Biochemist: A tryptophan sits on one of the target's helices, beside a glutamine-rich stretch. The target is a DUF6176 family protein from Lactobacillaceae, possibly just one domain, and the binder is a 75-residue minibinder.

The target reads: MLELEGFPIFSNKIEKAKDWMAFLKTNQKAVNRTLINENMVSEQIFSLTINNTFYLCWYSQQTKPSQPVQQSTDPVDIKHVQFWNECVDNSKPTLKFKLENSFTPT

The starting binder reads: RPPDKGYLTEVEELKFPDGNSVFIKAVFNKKTKEMEIKAVNNTDKPLTEEQEKELEKEVKKLRKKYLKKFKKLLQ

A model of the two together, with the target as the first chain:
């Protein structure tokens, strides 16, 4: 199952969002452990700016449904949720994507 | 990964003078209106007996605070 969604960041939290991405990169061993435990094949995070709104976009592939990340007891997930609660502007619409095609040569 | 929209969370960190710390996490399920609160050690260092007592006291306080807050957000 492939998922892609972009989440708008408060304009005054863009530097905090960069700290968030650096935190995840620095803790990649712990992040990868959580992905394995949640049946995630991969997770990629992209950024872009549209009309002065900064977005972080999660692109992921999983083999089964995962537990809500809020239920995780792993410290890296707890910090991730703290960053999310601080940075993501829920008053704005997310970027929604429809999967039109998927091709895998092997 | 993105949080599930069906849940609300609050997280606080209880820090001790020796540098040890514990996350106190409340998770509220919007559909069932049930809350769970958990303590999660931030380090591999076990808590002392005194630290455990302080943690229990703080958890009781935060349970009341967060349940009130989450119920208000649903109204």
């Amino acid at each position: 199952m492939l998922e892609l969604e972009g989440f708008p960041i408060f304009s005054n939290k863009i530097e905090k969002a960069k700290d968030w991405m650096a935190f995840l990169k620095t803790n990649q061993k712990a992040v990868n452990r959580t992905l394995i435990n949640e049946n995630m094949v991969s997770e990629q995070i992209f950024s872009l700016t549209i009309n002065n709104t900064f977005y972080l976009c999660w692109y992921s592939q999983q083999t089964k449904p995962s537990q809500p990340v809020q239920q995780s007891t792993d410290p890296v997930d707890i910090k991730h949720v703290q960053f999310w609660n601080e940075c993501v502007d829920n008053s704005k619409p997310t970027l929604k994507f429809k999967l039109e095609n998927s091709f895998t040569p092997t | 990964r993105p949080p599930d929209k069906g849940y609300l969370t609050e997280v606080e960190e209880l820090k001790f003078p020796d540098g040890n710390s514990v996350f106190i996490k409340a998770v509220f399920n919007k559909k069932t209106k049930e809350m769970e609160i958990k303590a999660v050690n931030n380090t591999d260092k076990p808590l002392t007996e005194e630290q455990e007592k302080e943690l229990e006291k703080e958890v009781k306080k935060l349970r009341k605070k967060y349940l009130k807050k989450f119920k208000k957000l649903l109204q």

How do they meet?

Structural biologist: The binder's N-terminal loop lies against that tryptophan, Trp84, and three binder strands cover the target's surface from Pro68 to Asn85. All structures and binding outcomes here are computational estimates, and none has been measured. Each variant is compared with the baseline, the best design so far.

Biochemist: Which is predicted to bind more tightly, the baseline or a variant with Pro3 to Asp and Val27 to Met?

Structural biologist: The baseline. The binder's Pro3 rests against the target's Val69, Gln70 and Trp84, and its Val27 against Gln70. The variant has no reliable docked position. A carboxylate may suit that largely nonpolar patch poorly, but methionine could also crowd Gln70.

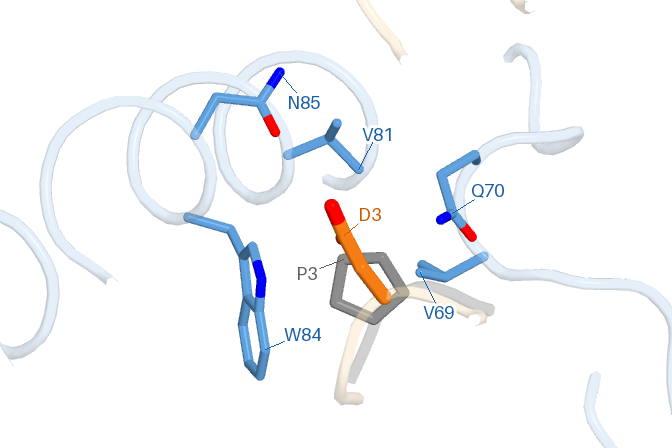
Pro3 to Asp near the target's Val69, Gln70 and Trp84, with the old side chain gray, the new one orange and target residues blue. The close-ups each come from a single predicted structure, whose polar contacts are dashed; the description keeps to bonds found in a majority of the models.

Biochemist: Does Arg1 to Ser reduce the binder's hold?

Structural biologist: No, the predicted hold is about the same. Arginine forms salt bridges with the target's Glu38 and Asp77 and touches Val69. Serine gives those up but hydrogen-bonds to Glu38, and the backbone still bonds to the target's Glu43 and His80. Those backbone bonds may matter more than the side chain's charge.

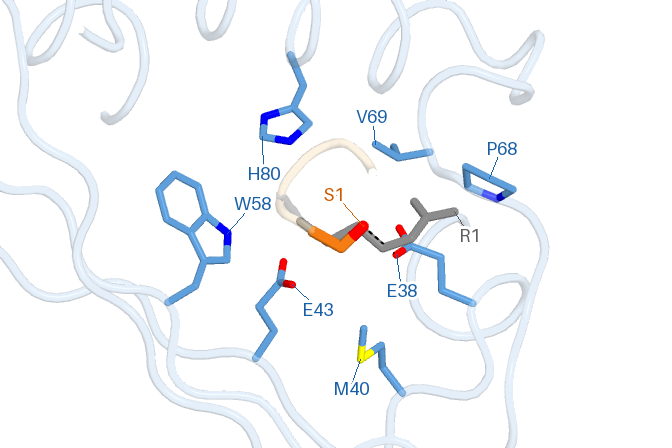
Arg1 to Ser among the target's Glu38, Glu43, Val69 and His80.

Biochemist: Should I worry about Tyr7 to Phe?

Structural biologist: No, predicted binding barely moves. Removing the hydroxyl from this first-strand residue costs its contact with the target's Gln71, hydrogen bond included. The ring still lies on Pro68 and Gln70, which seems sufficient.

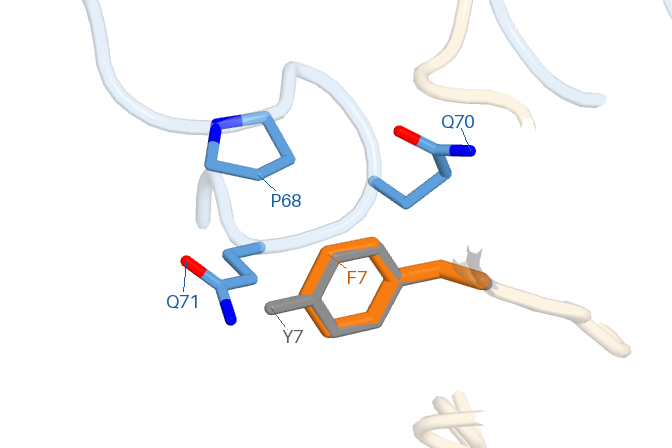
Tyr7 to Phe beside the target's Pro68, Gln70 and Gln71.

Biochemist: Would Asp4 to Glu compromise the hold?

Structural biologist: Unlikely; the modelled hold stays level. Either loop residue touches the target's Pro68 and bonds through its backbone to Gln70, an interaction that needs no particular side-chain length. The binder's Thr9 also picks up the target's Val81, without evident benefit.

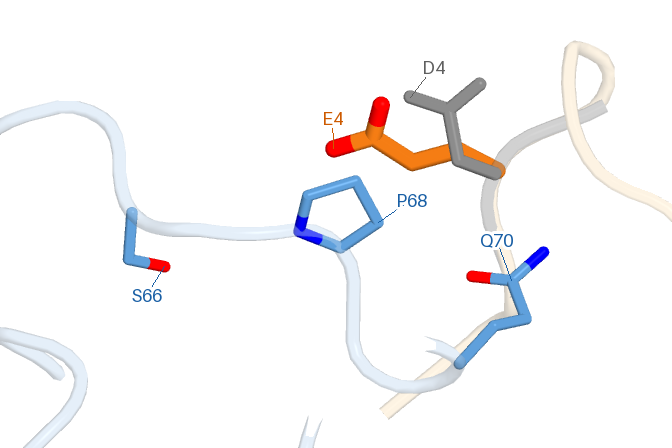
Asp4 to Glu near the target's Ser66, Pro68 and Gln70.

Biochemist: Gain, loss or neither from Arg1 to Gly with Tyr7 to Asp?

Structural biologist: A large predicted loss, with no dependable placement of the binder. Glycine removes the side chain beside the target's Glu38 and may loosen the terminus, while aspartate replaces the ring on Pro68 and Gln70 with a small charged group. Since serine is tolerated at position 1, I suspect the missing ring, but the changes aren't separated.

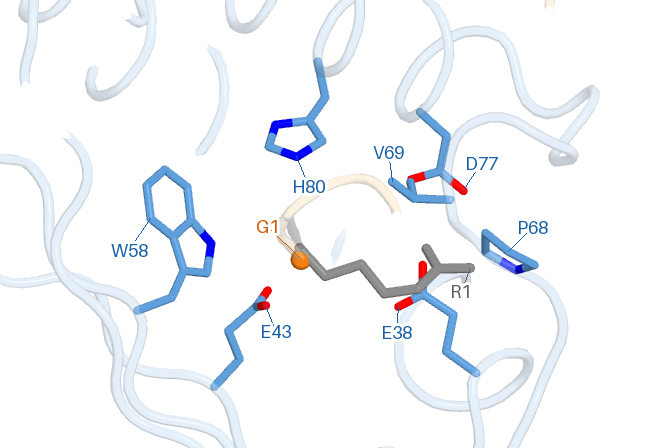
Arg1 to Gly near the target's Glu38, Glu43, Asp77 and His80.

Biochemist: Compare Thr43 to Ser with the baseline. Which binds more tightly?

Structural biologist: The variant is predicted to, and it becomes the baseline. This binder loop position makes no lasting target contact before or after losing its methyl group, so the contacts don't explain the gain.

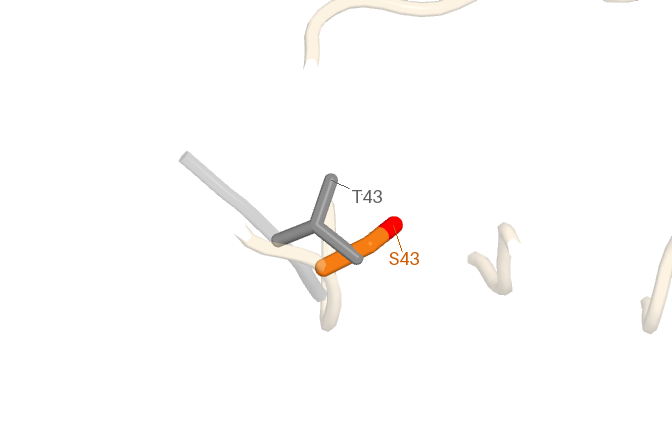
Thr43 to Ser, with no target residue close enough to draw.

Biochemist: Does Pro3 to Leu with Lys25 to Met weaken the hold?

Structural biologist: No, the computed hold becomes firmer, and both changes carry forward. Leucine keeps proline's contacts with the target's Val69, Gln70 and Trp84 and also reaches Val81. On the second strand, methionine trades lysine's hydrogen bonds to the target backbone at Gln70 and Ser72 for packing against Ile78.

Elsewhere, the binder's Lys38 gains a bond to the backbone of the target's Gln71, while Thr9 loses its bond to the target's Asn85. Better coverage of the helix's nonpolar face is a plausible explanation, though neither change can take the credit alone.

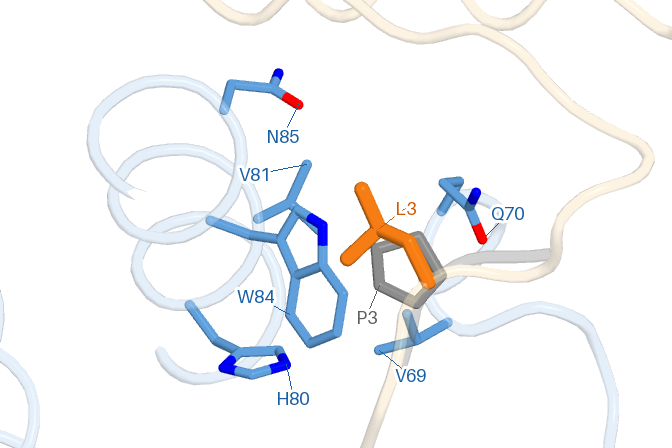
Pro3 to Leu among the target's Val69, Gln70, Val81 and Trp84.

Biochemist: Is Phe23 to Leu cause for concern?

Structural biologist: No, it is expected to enhance binding, and it joins the baseline. Both side chains reach from the second strand to the target's Pro75, Ile78 and Lys79. The differences lie nearby: the binder's Met25 now also touches the target's Gln70 and Val81, and Thr9 regains its bond to Asn85. The smaller leucine may let the sheet settle more snugly against the helix.

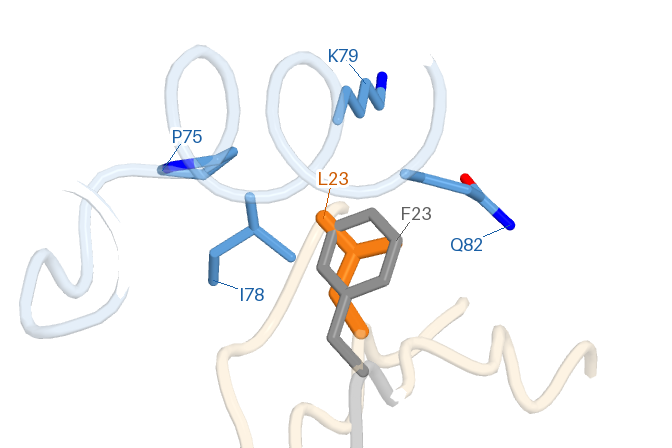
Phe23 to Leu against the target's Pro75, Ile78, Lys79 and Gln82.

Biochemist: Would Glu34 to Lys with Leu74 to Val compromise binding?

Structural biologist: Probably not; the prediction is much the same, so the baseline stands. Position 34 is on the binder's third strand and 74 on its helix. Neither engages the target steadily in either design, which may explain why even a charge reversal goes unnoticed.

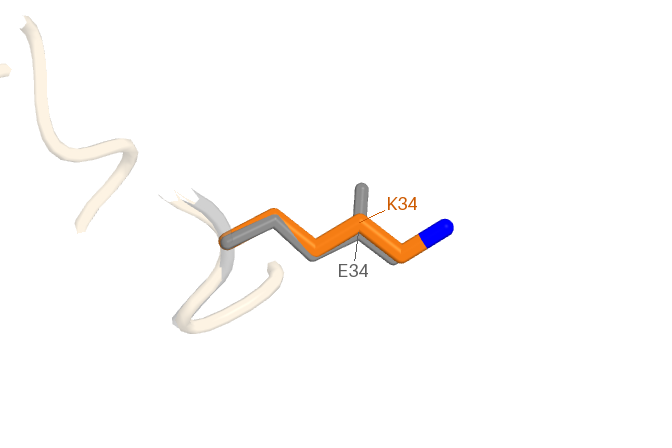
Glu34 to Lys, with no target residue within drawing range.

Biochemist: Gain, loss or neither from Asn41 to Lys?

Structural biologist: Neither, as modelled. Asparagine on the third strand has no steady target partner, and lysine only grazes the target's Pro75. The binder's Arg1 makes a salt bridge to the target's Glu38 that the current baseline lacks, but no advantage follows.

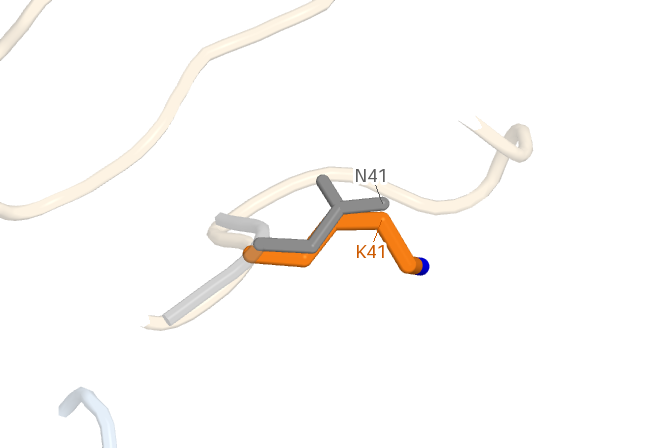
Asn41 to Lys, with no target residue near enough to show.

Biochemist: Which holds more tightly, Gly6 to Lys or the baseline?

Structural biologist: They look equivalent in the predictions. Neither residue keeps contact with the target. This spot in the binder's loop apparently has room for a long side chain and no strict need for glycine's flexibility.

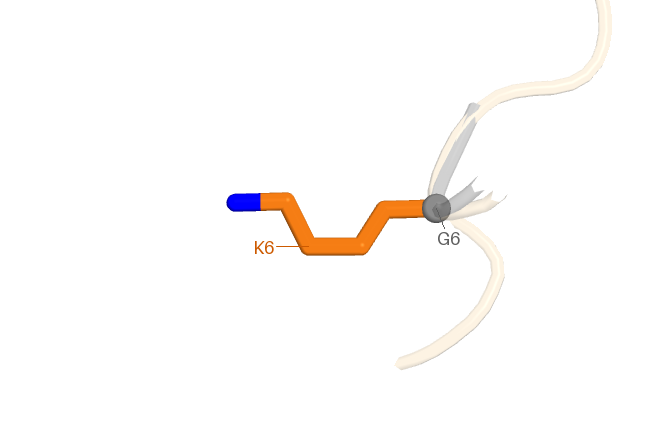
Gly6 to Lys, with no target residue close enough to appear.

Biochemist: Does Lys5 to Pro with Asn41 to Lys loosen the hold?

Structural biologist: No, the expected hold is essentially unaffected. The binder's Lys5 forms a salt bridge with the target's Glu5 but also sits near the positively charged Lys96 of the target. Proline removes both interactions. Lys41 again just brushes the target's Pro75, and the binder's Lys38 stops packing against Gln71.

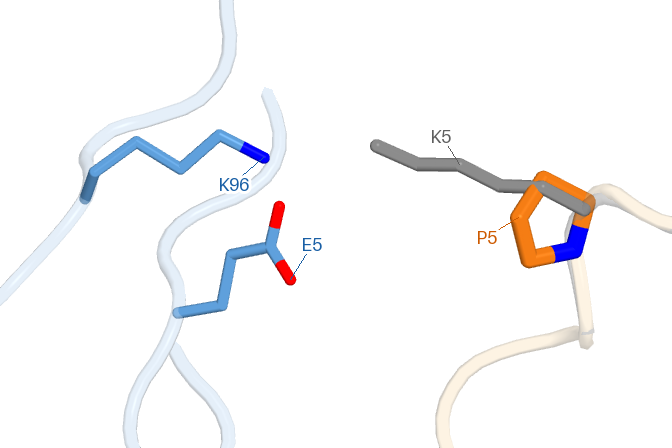
Lys5 to Pro near the target's Glu5 and Lys96.

Biochemist: Should I worry about Lys5 to Pro on its own?

Structural biologist: No, it too leaves predicted binding about level, so Lys41 doesn't seem to be masking a loss. Proline has no steady target contact. The lost attraction and lost repulsion may cancel, or both may simply be weak.

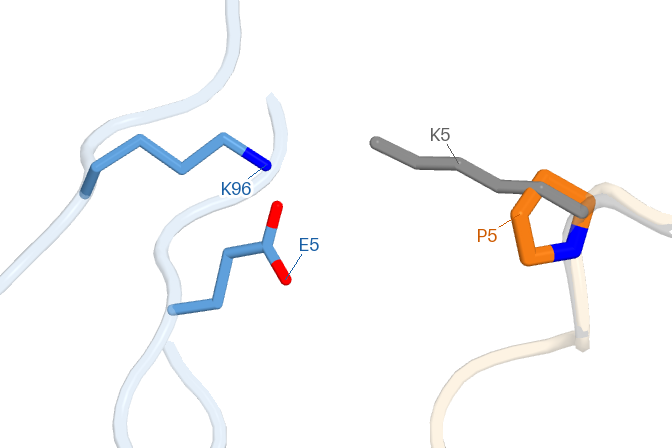
Lys5 to Pro as a single change, beside the target's Glu5 and Lys96.

Biochemist: Would Lys45 to Ser compromise the hold?

Structural biologist: Unlikely; the computed hold stays similar. Neither side chain has a regular partner on the target. The position is near Ser43 in the binder's sequence, yet shortening the side chain here brings no comparable gain.

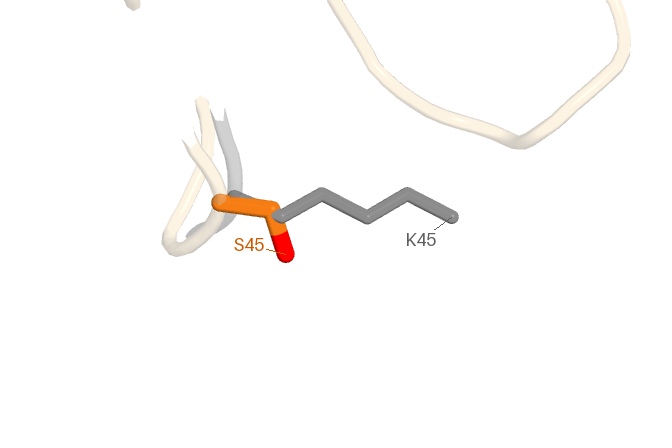
Lys45 to Ser, with no target residue near enough to draw.

Biochemist: Gain, loss or neither from Arg63 to Ala?

Structural biologist: Neither is predicted. This position on the binder's helix stays clear of the target with either residue. The salt bridge from Arg1 to the target's Glu38 reappears, again without a benefit.

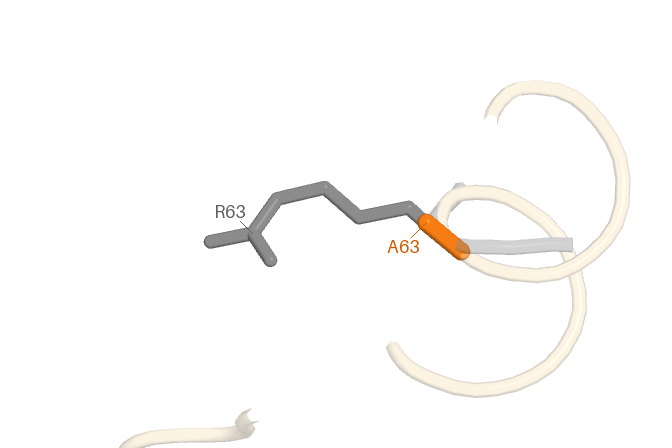
Arg63 to Ala, with no target residue in drawing range.

Biochemist: Compare Glu10 to Leu plus Leu23 to Ile with the baseline. Which binds more tightly?

Structural biologist: The baseline, by prediction. Position 10 only skims the target's Asn85 either way. At 23, isoleucine keeps the target's Ile78 and Lys79 but exchanges Pro75 for Gln82. The binder's Tyr7 shifts its packing from the target's Gln70 to Gln71, Thr9 loses Val81, and Val11 gains Asn85. Arg1 swaps a bond to the target's Ser66 for the Glu38 salt bridge.

Isoleucine branches closer to the backbone than leucine and may shift how the sheet sits, although Leu10 could contribute too.

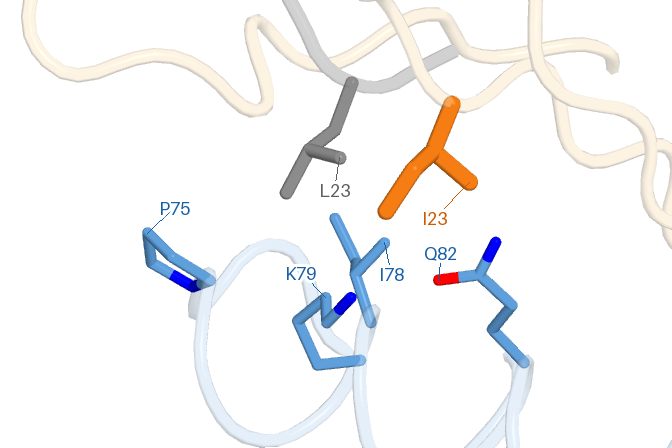
Leu23 to Ile beside the target's Pro75, Ile78, Lys79 and Gln82.

Biochemist: Does Leu3 to Arg reduce the hold?

Structural biologist: Yes, the predicted hold drops sharply. Arginine still touches the target's Gln70 and Trp84 and adds a hydrogen bond to Asn85, but it loses Val69 and Val81. The binder's Lys38 also loses its packing on Gln71. One polar bond apparently cannot replace leucine's fit between the valines. A preference for nonpolar residues here would also fit the aspartate variant, though that carries another change.

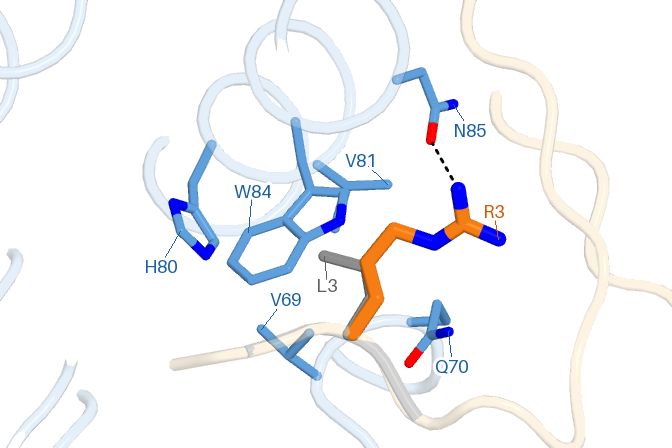
Leu3 to Arg among the target's Val69, Val81, Trp84 and Asn85.

Biochemist: Which design comes out best overall?

Structural biologist: The one combining Thr43 to Ser, Pro3 to Leu, Lys25 to Met and Phe23 to Leu. It is predicted to bind far better than the starting design, with a confidently modelled interface.

Its sequence is: RPLDKGYLTEVEELKFPDGNSVLIMAVFNKKTKEMEIKAVNNSDKPLTEEQEKELEKEVKKLRKKYLKKFKKLLQ

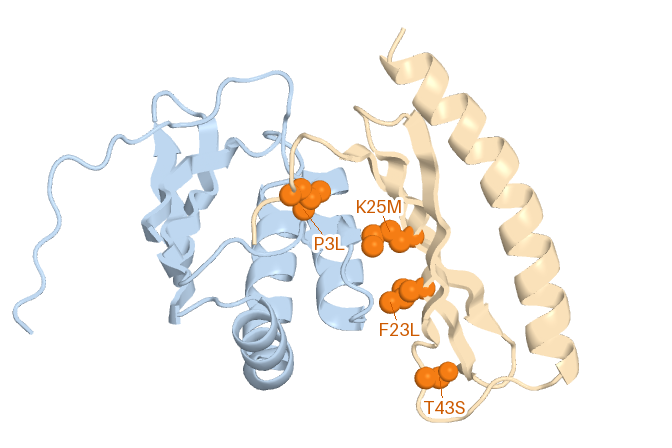
The whole final complex, with the target pale blue, the binder pale orange and side chains that differ from the start as orange spheres.

Biochemist: What does this target want from a binder?

Structural biologist: The predictions favor well-fitted nonpolar side chains along its helical face. The binder's Leu3 fills the patch formed by the target's Val69, Gln70, Val81 and Trp84. Leu23 covers the target's Pro75, Ile78 and Lys79 and does better than phenylalanine, while Met25, introduced together with Leu3, spans Gln70, Ile78 and Val81. The binder's Pro2 lies against the target's Phe7, Trp58 and Trp84, and Val11 and Val40 add packing on Ile78, though none of those three is varied.

Around that core, the favored design has an aromatic ring at binder position 7 over the target's Pro68 and Gln70, backbone hydrogen bonds from positions 1 and 4, and Thr9 bonded to the target's Asn85. Ser43 is favored for reasons the contacts don't reveal. Salt bridges at binder positions 1 and 5 appear dispensable, and the other changes away from the interface make little difference.

The clearest thing to avoid is arginine at position 3, and probably any charge there. Aspartate at 7, glycine at 1, methionine at 27, isoleucine at 23 and leucine at 10 also deserve caution, though each appears only within a pair of changes predicted to weaken binding.